# Editing an antibody Fv against an SCP2 domain-containing protein

The target is an SCP2 domain-containing protein from Mesangiospermae.

Target sequence: MEGSNLKSAALLEQLHVHLASGAGKELVQMIGFVYHLNISPKKLGFDEEVFVVVDLKKGVVSKGPYEGKPDATFSFTDDDFLAISSGKLNPQMVFIMGKLKIKGSISAAQKSKPSKL

Starting Fv, with heavy (HC) and light (LC) chains each numbered sequentially: VH: DVQLQESGPSLVKPSQTLSLTCSVTGDSITNGDWSWIRKFPGNRLEYMGFVFEFLFIFYNPSLKSRISITRDTSKNQYYLDLNSVTTEDTATYYCANNLLAYWGQGTLVTVSA VL: DIVLTQSPATLSVTPGNSVSLSCRASQSVDSLLHWYQQKSHESPRLLIKYASTRESGIPSRFSGSGSGTDFTLSINSVETEDFGMYFCQQNKESLITFGGGTKLEIK

Here is the predicted structure of the unmutated complex.
């Protein structure tokens, strides 16, 4: 993510590149959801959240906010995002502890009925 | 209230794909966490992988090139595919959810020629 | 990988006596350590979550303690229905792991 000081910027760029690949295009076709990531750079994100759109309808990762209504919004710290992506923290536990917040209607987005992950 | 039940073949030949179904009643599989675990002869439990909230997928690295966990929300079922099995994959397979609070009954799968 | 080491491997006890089962983690799991019972021909049953919180419906004779790397499951006044296998499990990391188990058997 250009213009951000997130430690996870490289991870987000890798995701963006992956979505353009053959495997990534299959994921886009299968899922077709728009996710909004609210990433707090520090342990307590007072006021400087970085907004990232993971658009699996277009296959792009871009700076937010998203102009429409995303299918789901995920909120976490930059450090937690890195720890989850590396497997050092279980996202199930991060969610239970209130450090990962999930908003939105995954059920409404399921109307497109992806048959696989 | 929530019940999970594994189904599938009890005997699979080496090099084939082991395919199991977990049927869920009493709750919807659209959200939450959905896991597969296996128990080898000798009482060793091995976590195989999970799907959490559609976005987070984890596969045990020891299985990563062979395992796939998928689902069909219209049937309220989720699935395990384990490719290229060997006799070392002989185990009782369990599906589970809600941070491993609810488990299916388990199904023994034997891999032998 | 986080390795969970349970001891003893087998614990023989006369019903009515109390026992403690040990689980040690190779690195800190904070309090993200859980205990399961598995009787013959049954699925694992969650007993204690988050090191010390008893799951709903679990008798009060079961209790858990510890944090970090050292954890204990205690069973006060063991009943005949308590015999079976006991496993600890951590879910701090995405690679969830189980201990090797302790077999609780009648003395």
């Amino acid at each position: 993510m250009e213009g951000s000081n997130l430690k996870s910027a490289a991870l987000l760029e890798q995701l963006h590149v992956h979505l353009a690949s053959g495997a990534g295009k299959e994921l886009v076709q299968m899922i077709g959801f728009v996710y909004h990531l609210n990433i707090s750079p520090k342990k307590l994100g007072f006021d400087e959240e970085v907004f990232v759109v993971v658009d699996l309808k277009k296959g792009v990762v871009s700076k937010g906010p998203y102009e429409g209504k995303p299918d789901a919004t995920f909120s976490f710290t930059d450090d937690d995002f890195l720890a989850i992506s590396s497997g050092k923290l279980n996202p199930q536990m991060v969610f239970i502890m209130g450090k990962l917040k999930i908003k939105g209607s995954i059920s409404a987005a399921q109307k497109s009925k992806p048959s696989k992950l | 209230d929530v019940q999970l039940q594994e189904s599938g073949p009890s005997l699979v030949k080496p090099s084939q794909t082991l395919s199991l179904t977990c049927s869920v009643t009493g709750d919807s599989i659209t959200n939450g966490d959905w896991s597969w675990i296996r128990k080898f002869p000798g009482n060793r439990l091995e976590y195989m992988g999970f799907v959490f909230e559609f976005l987070f997928i984890f596969y045990n690295p020891s299985l990563k090139s062979r395992i796939s966990i998928t689902r069909d929300t219209s049937k309220n079922q989720y699935y395990l595919d384990l490719n290229s099995v060997t006799t070392e994959d002989t185990a009782t397979y369990y599906c589970a959810n809600n941070l491993l609070a609810y488990w299916g009954q388990g199904t023994l799968v034997t891999v032998s020629a | 990988d986080i390795v969970l080491t349970q001891s003893p491997a087998t614990l023989s006890v006369t019903p009515g006596n109390s026992v403690s089962l040990s689980c040690r983690a190779s690195q800190s799991v904070d309090s993200l350590l859980h205990w399961y019972q598995q009787k013959s021909h049954e699925s694992p049953r969650l007993l204690i979550k988050y090191a010390s919180t008893r799951e709903s419906g679990i008798p009060s004779r079961f209790s858990g303690s510890g944090s970090g790397t050292d954890f204990t499951l205690s069973i006060n006044s063991v009943e005949t229905e308590d015999f079976g296998m006991y496993f600890c499990q951590q879910n701090k990391e995405s690679l969830i792991t189980f201990g090797g188990g302790t077999k609780l058997e009648i003395k």

Every structure and binding outcome here comes from computation, not measurement.

## Trial 1: HC Asp33→Pro, Phe50→Tyr, Glu53→Asp; LC Tyr50→Phe

Problem: Do these edits raise, lower or preserve predicted binding?

Solution: They lower it, so the starting design stays. The pose shifts, HC residue 53 trades target Ile102 for Ile106, and the unedited HC Phe52 loses target Pro91, Gln92 and Phe95. That lost aromatic packing may explain the decline.

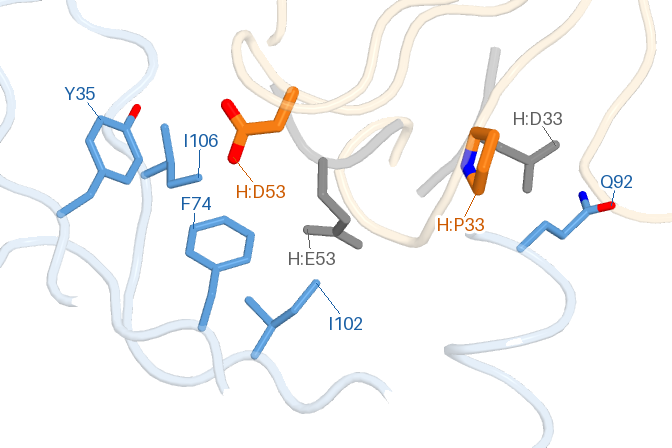
HC Glu53→Asp and Asp33→Pro (old side chains gray, new orange) with target Gln92, Ile102 and Ile106 (blue). Throughout, dashed lines are the polar contacts of just the one model drawn; the text goes by what most predictions agree on, which may be fewer bonds.

## Trial 2: HC Leu55→Phe

Problem: Does this edit strengthen or weaken the modelled complex?

Solution: It strengthens it and is carried forward. The pose shifts, but the ring, like leucine, meets target Tyr35 and Phe74. Its broad face probably fits these aromatic neighbours better.

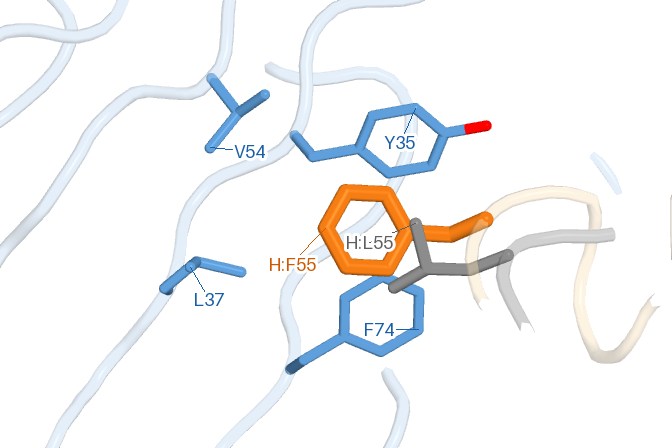
HC Leu55→Phe with target Tyr35 and Phe74.

## Trial 3: HC Asp33→Ser, Phe52→His, Phe56→Met

Problem: In the model, do these edits tighten or loosen the complex?

Solution: They loosen it greatly and are dropped; no reliable pose emerges. Beforehand, HC Phe52 touches target Pro91, Gln92, Phe95 and Ile102, while HC Phe56 touches target Phe74, Ile84, Pro91 and Leu100. Polar histidine and flexible methionine may fit this mostly greasy surface poorly.

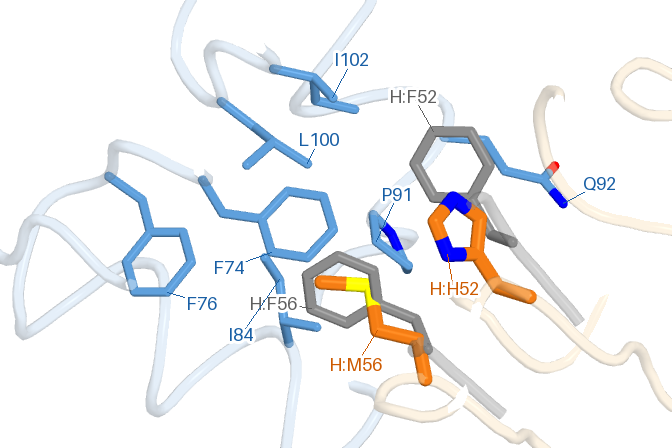
HC Phe56→Met and Phe52→His, overlaid on the earlier pose, with target Phe74 and Pro91.

## Trial 4: HC Asn31→Met, Phe52→Met; LC Asn91→Thr

Problem: Do these edits weaken or strengthen the predicted grip?

Solution: They weaken it sharply and are discarded. In a shifted pose, HC residue 31 loses its hydrogen bond to the target Ser107 backbone, and HC residue 52 loses target Pro91 and Ile102. LC residue 91 keeps its contacts, so the HC edits seem likelier causes.

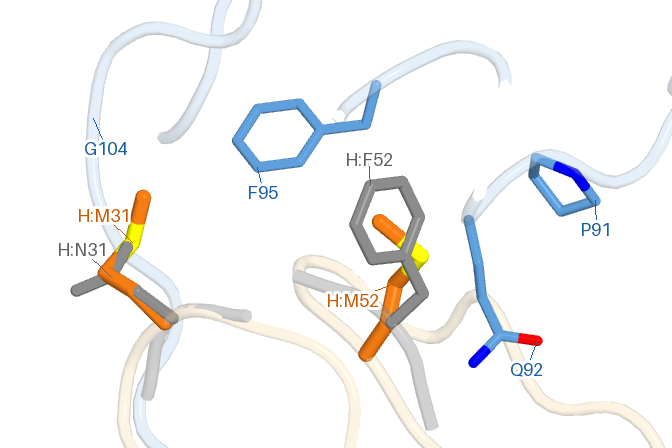
HC Phe52→Met and Asn31→Met in the new pose, with target Pro91, Gln92 and Phe95.

## Trial 5: HC Ile57→Phe; LC Leu32→Asp, Glu93→Asp

Problem: Does this variant gain or lose predicted affinity against the best design so far?

Solution: It loses heavily, cannot be placed with confidence and is dropped. The original HC Ile57 grazes target Leu27, while LC Leu32 and Glu93 meet target Met93 and Lys88, respectively. A new charge beside methionine is plausibly costly.

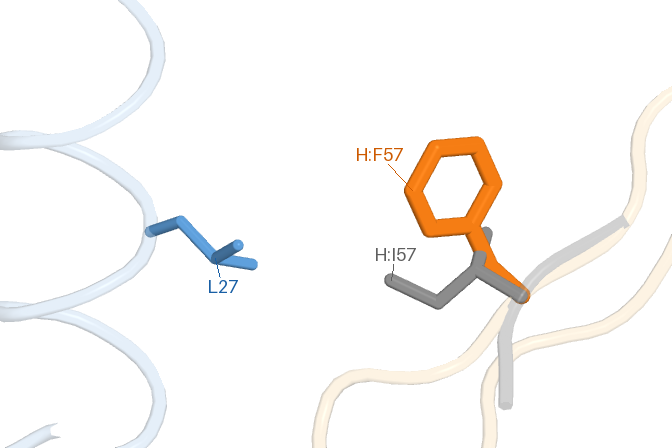
HC Ile57→Phe, overlaid on the earlier pose, with target Leu27.

## Trial 6: HC Ser28→Gln, Phe54→Asp, Phe56→Ile

Problem: Is predicted binding raised, lowered or preserved?

Solution: It falls steeply, the pose is uncertain, and the edits are dropped. HC Ser28 has no stable contact to lose. Replacing the HC Phe54 ring beside target Phe33 with a charge, and shrinking HC Phe56, probably matter more.

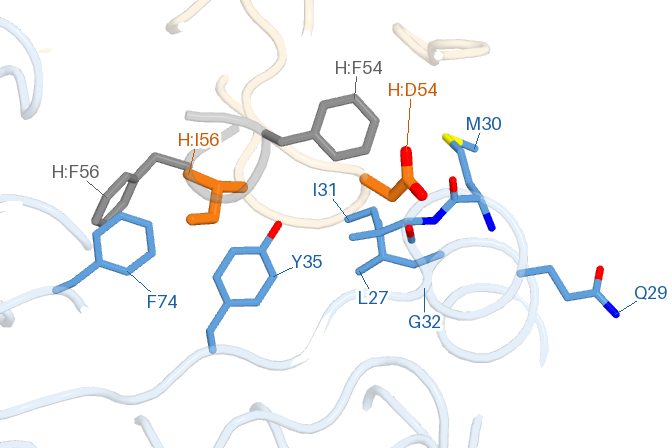
HC Phe56→Ile and Phe54→Asp, overlaid on the earlier pose, with target Tyr35 and Phe74.

## Trial 7: HC Leu99→Ile

Problem: Does this edit strengthen or weaken the modelled complex?

Solution: It does neither appreciably, so leucine stays. Both isomers touch target Gln92, Met93 and Ile96, suggesting that either branching pattern fits.

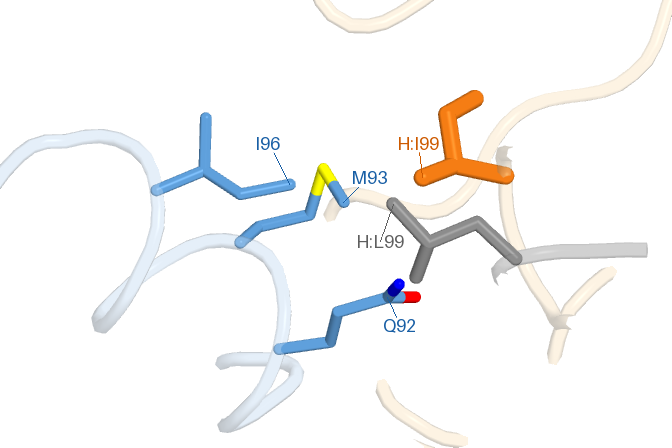
HC Leu99→Ile with target Gln92, Met93 and Ile96.

## Trial 8: HC Asn31→Tyr, Asp33→Gly, Phe54→Tyr

Problem: Does the computed complex tighten or loosen?

Solution: It loosens greatly, and the edits are dropped. The old residues contact target Ser107, Gln92 and Phe33, respectively. Without a trustworthy new pose, the contacts cannot identify the cause.

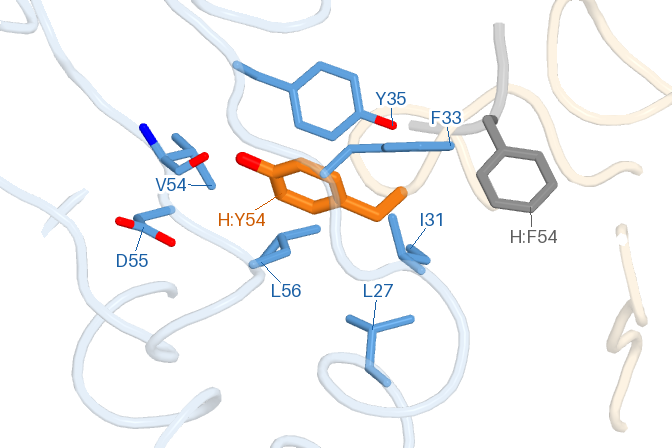
HC Phe54→Tyr, overlaid on the earlier pose, with target Phe33 and Tyr35.

## Trial 9: HC Phe52→Ala, Phe54→Ile, Phe55→Trp

Problem: Is the predicted grip weaker or stronger?

Solution: It is far weaker, with no dependable pose, and nothing is kept. Two contacting rings disappear, and tryptophan may crowd target Tyr35 and Phe74.

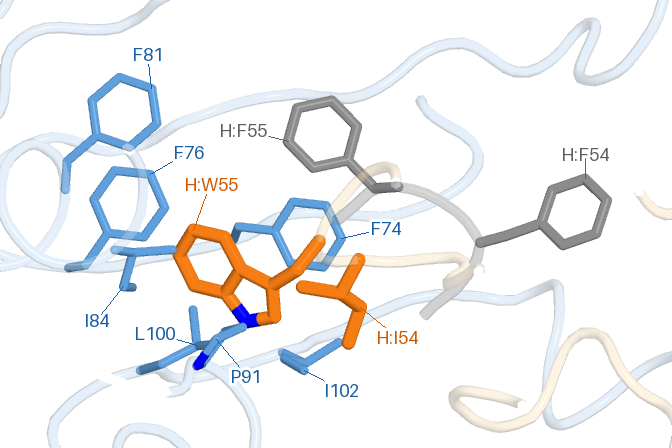
HC Phe55→Trp and Phe54→Ile, overlaid on the earlier pose, with target Phe74 and Ile84.

## Trial 10: HC Asp33→Gln, Phe52→Ser, Leu99→Tyr

Problem: Does this variant gain or lose predicted affinity?

Solution: It loses a great deal, lacks a convincing pose and is dropped. All three old residues touch target Gln92. Serine may leave a gap there, while tyrosine may be too bulky.

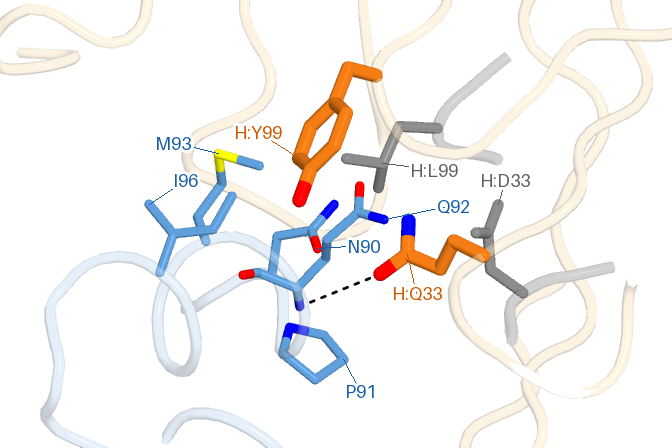
HC Leu99→Tyr and Asp33→Gln with target Gln92, Met93 and Ile96.

## Trial 11: HC Gly32→Arg, Glu53→Met; LC Tyr50→Met

Problem: Do these edits raise, lower or preserve predicted binding?

Solution: They raise it, giving a new best design so far. HC Arg32 reaches target Phe95 and Ser107, where glycine has no lasting contact. HC Met53 keeps target Phe74 and Ile102 and adds Ile106 and Ser107, and the HC 53 and 54 backbones now hydrogen-bond to target Tyr35.

LC Met50 rests against target Met93, which tyrosine only brushes. Removing glutamate's charge from hydrophobic surroundings plausibly helps, though no edit is tested alone.

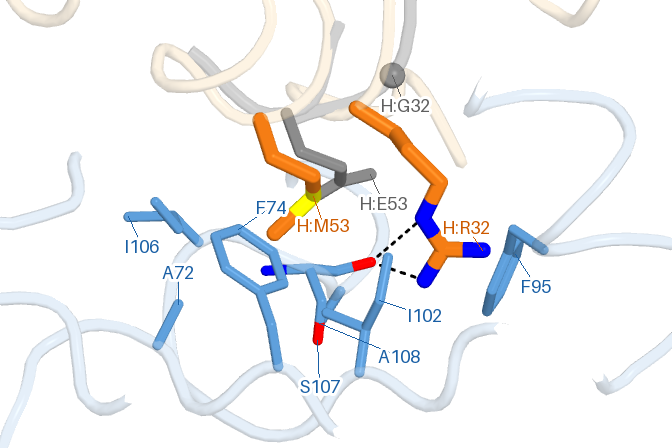
HC Glu53→Met and Gly32→Arg with target Phe74, Phe95, Ile102 and Ser107.

## Trial 12: HC Phe54→His, Leu99→Ser; LC Ser94→Thr

Problem: Do these edits strengthen or weaken the modelled complex?

Solution: They weaken it severely and are dropped. The binder sits differently: HC residue 54 leaves target Phe33, HC residue 99 leaves target Gln92, and LC residue 94 moves its backbone hydrogen bond from target Gly87 to Asn90. The more polar HC side chains may anchor less well.

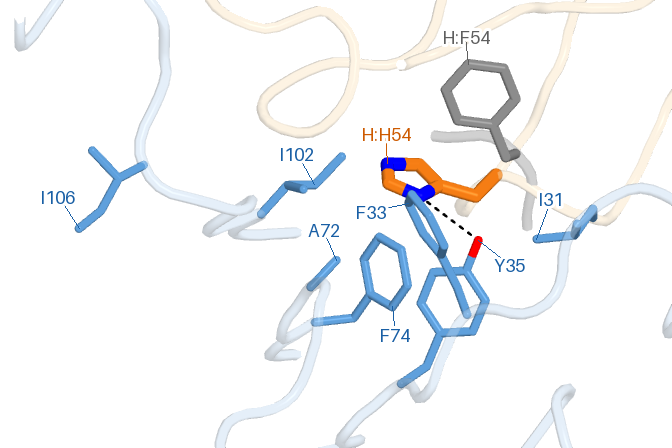
HC Phe54→His with target Phe33, Tyr35 and Phe74.

## Trial 13: LC Asn91→Pro

Problem: In the model, does this edit tighten or loosen the complex?

Solution: Neither; it fares about the same, and asparagine stays. Proline keeps the backbone hydrogen bond to target Asn90 and the contact with Met93, so the side-chain amide appears dispensable.

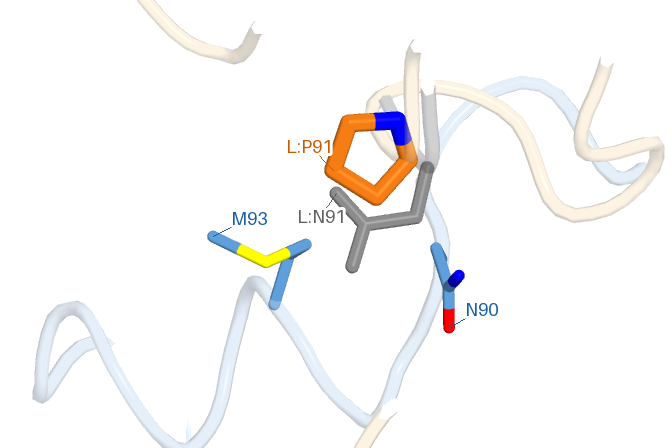
LC Asn91→Pro with target Asn90 and Met93.

## Trial 14: HC Ile29→Leu, Asp33→Asn, Phe55→Lys, Ile57→Tyr

Problem: Do these edits weaken or strengthen the predicted grip?

Solution: They weaken it drastically, leave the pose unresolved and are discarded. Of the old residues, only HC Phe55 packs substantially, against target Tyr35, Leu37, Val54 and Phe74. Lysine's charge probably suits that pocket badly.

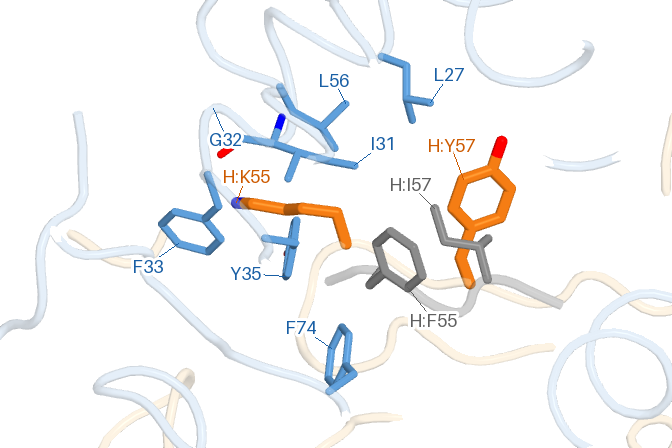
HC Phe55→Lys and Ile57→Tyr, overlaid on the earlier pose, with target Leu27, Tyr35 and Phe74.

## Trial 15: HC Asn31→His, Arg32→Asn, Leu99→Thr

Problem: Is predicted affinity gained or lost?

Solution: Much is lost, and the edits are dropped. HC residue 32 releases target Phe95 and Ser107, and HC residue 99 releases target Ile96, perhaps because both are shorter. The shifted pose also lacks the backbone hydrogen bonds to target Tyr35.

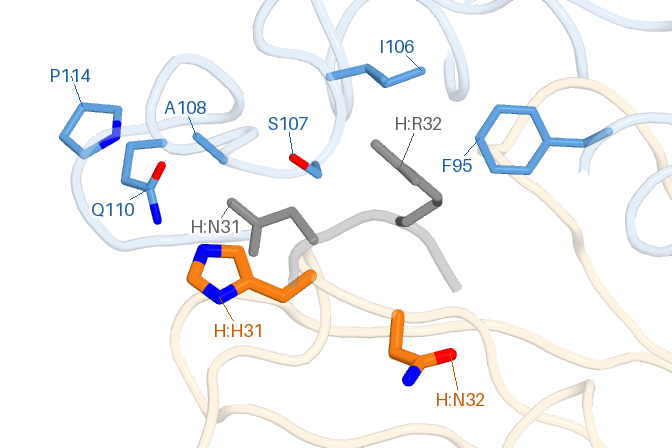
HC Asn31→His and Arg32→Asn with target Phe95 and Ser107.

## Trial 16: HC Asn31→Ser; LC Met50→Tyr, Asn91→Pro, Lys92→Leu

Problem: Is predicted binding raised, lowered or preserved?

Solution: It rises, and all four edits are kept, restoring LC Tyr50. The LC positions retain their contacts with target Asn90 and Met93. HC residue 31 gives up its glancing contacts, while HC Thr73 gains target Gln110. These small changes do not clearly explain the improvement.

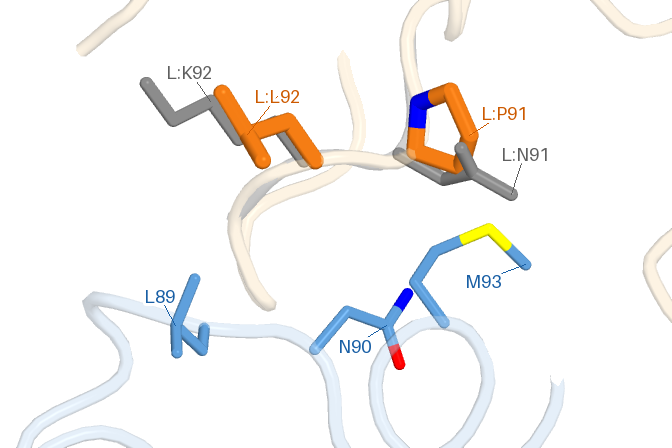
LC Asn91→Pro and Lys92→Leu with target Leu89, Asn90 and Met93.

## Trial 17: LC Leu32→Phe

Problem: Does this edit strengthen or weaken the modelled complex?

Solution: It makes little difference, so leucine stays. The larger ring keeps target Met93 and adds Met97, without evident benefit.

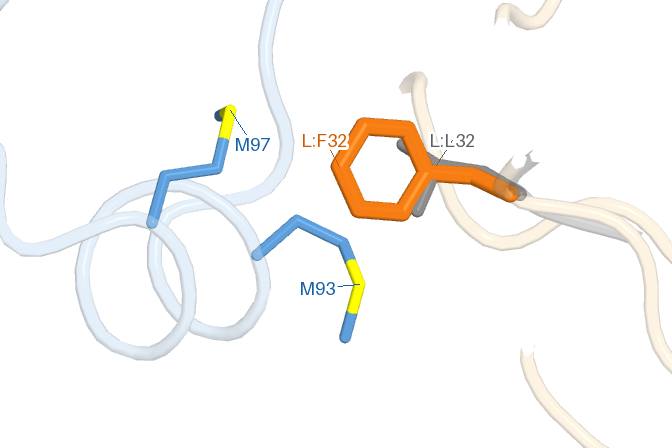
LC Leu32→Phe with target Met93 and Met97.

## The final design

The best design overall, from trial 16, carries HC Asn31→Ser, Gly32→Arg, Glu53→Met and Leu55→Phe, plus LC Asn91→Pro and Lys92→Leu. It is predicted to bind far better than the start, with a confidently modelled interface.

Final sequence: VH: DVQLQESGPSLVKPSQTLSLTCSVTGDSITSRDWSWIRKFPGNRLEYMGFVFMFFFIFYNPSLKSRISITRDTSKNQYYLDLNSVTTEDTATYYCANNLLAYWGQGTLVTVSA VL: DIVLTQSPATLSVTPGNSVSLSCRASQSVDSLLHWYQQKSHESPRLLIKYASTRESGIPSRFSGSGSGTDFTLSINSVETEDFGMYFCQQPLESLITFGGGTKLEIK

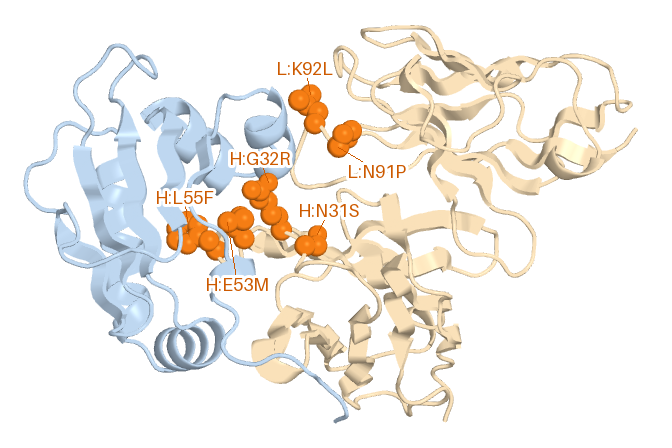
The final complex, with the target pale blue, the binder pale orange and changed side chains as orange spheres.

## What this target wants

The predictions favor a hydrophobic run at HC 52–56. HC Phe52 and Phe56 cover the surface around target Pro91, HC Met53 meets target Phe74 and Ile102, HC Phe54 lies against target Phe33, and HC Phe55 sits by target Tyr35 and Phe74. Backbone hydrogen bonds tie this loop to target Tyr35.

They also favor leucine or isoleucine at HC 99, leucine or phenylalanine at LC 32, and possibly a long side chain at HC 32. LC 91, 92 and 94 supply backbone hydrogen bonds to the target's Gly87–Asn90 loop.

The models argue against removing the rings at HC 52, 54 and 56 or adding charge to that loop, although those warnings all come from combined edits.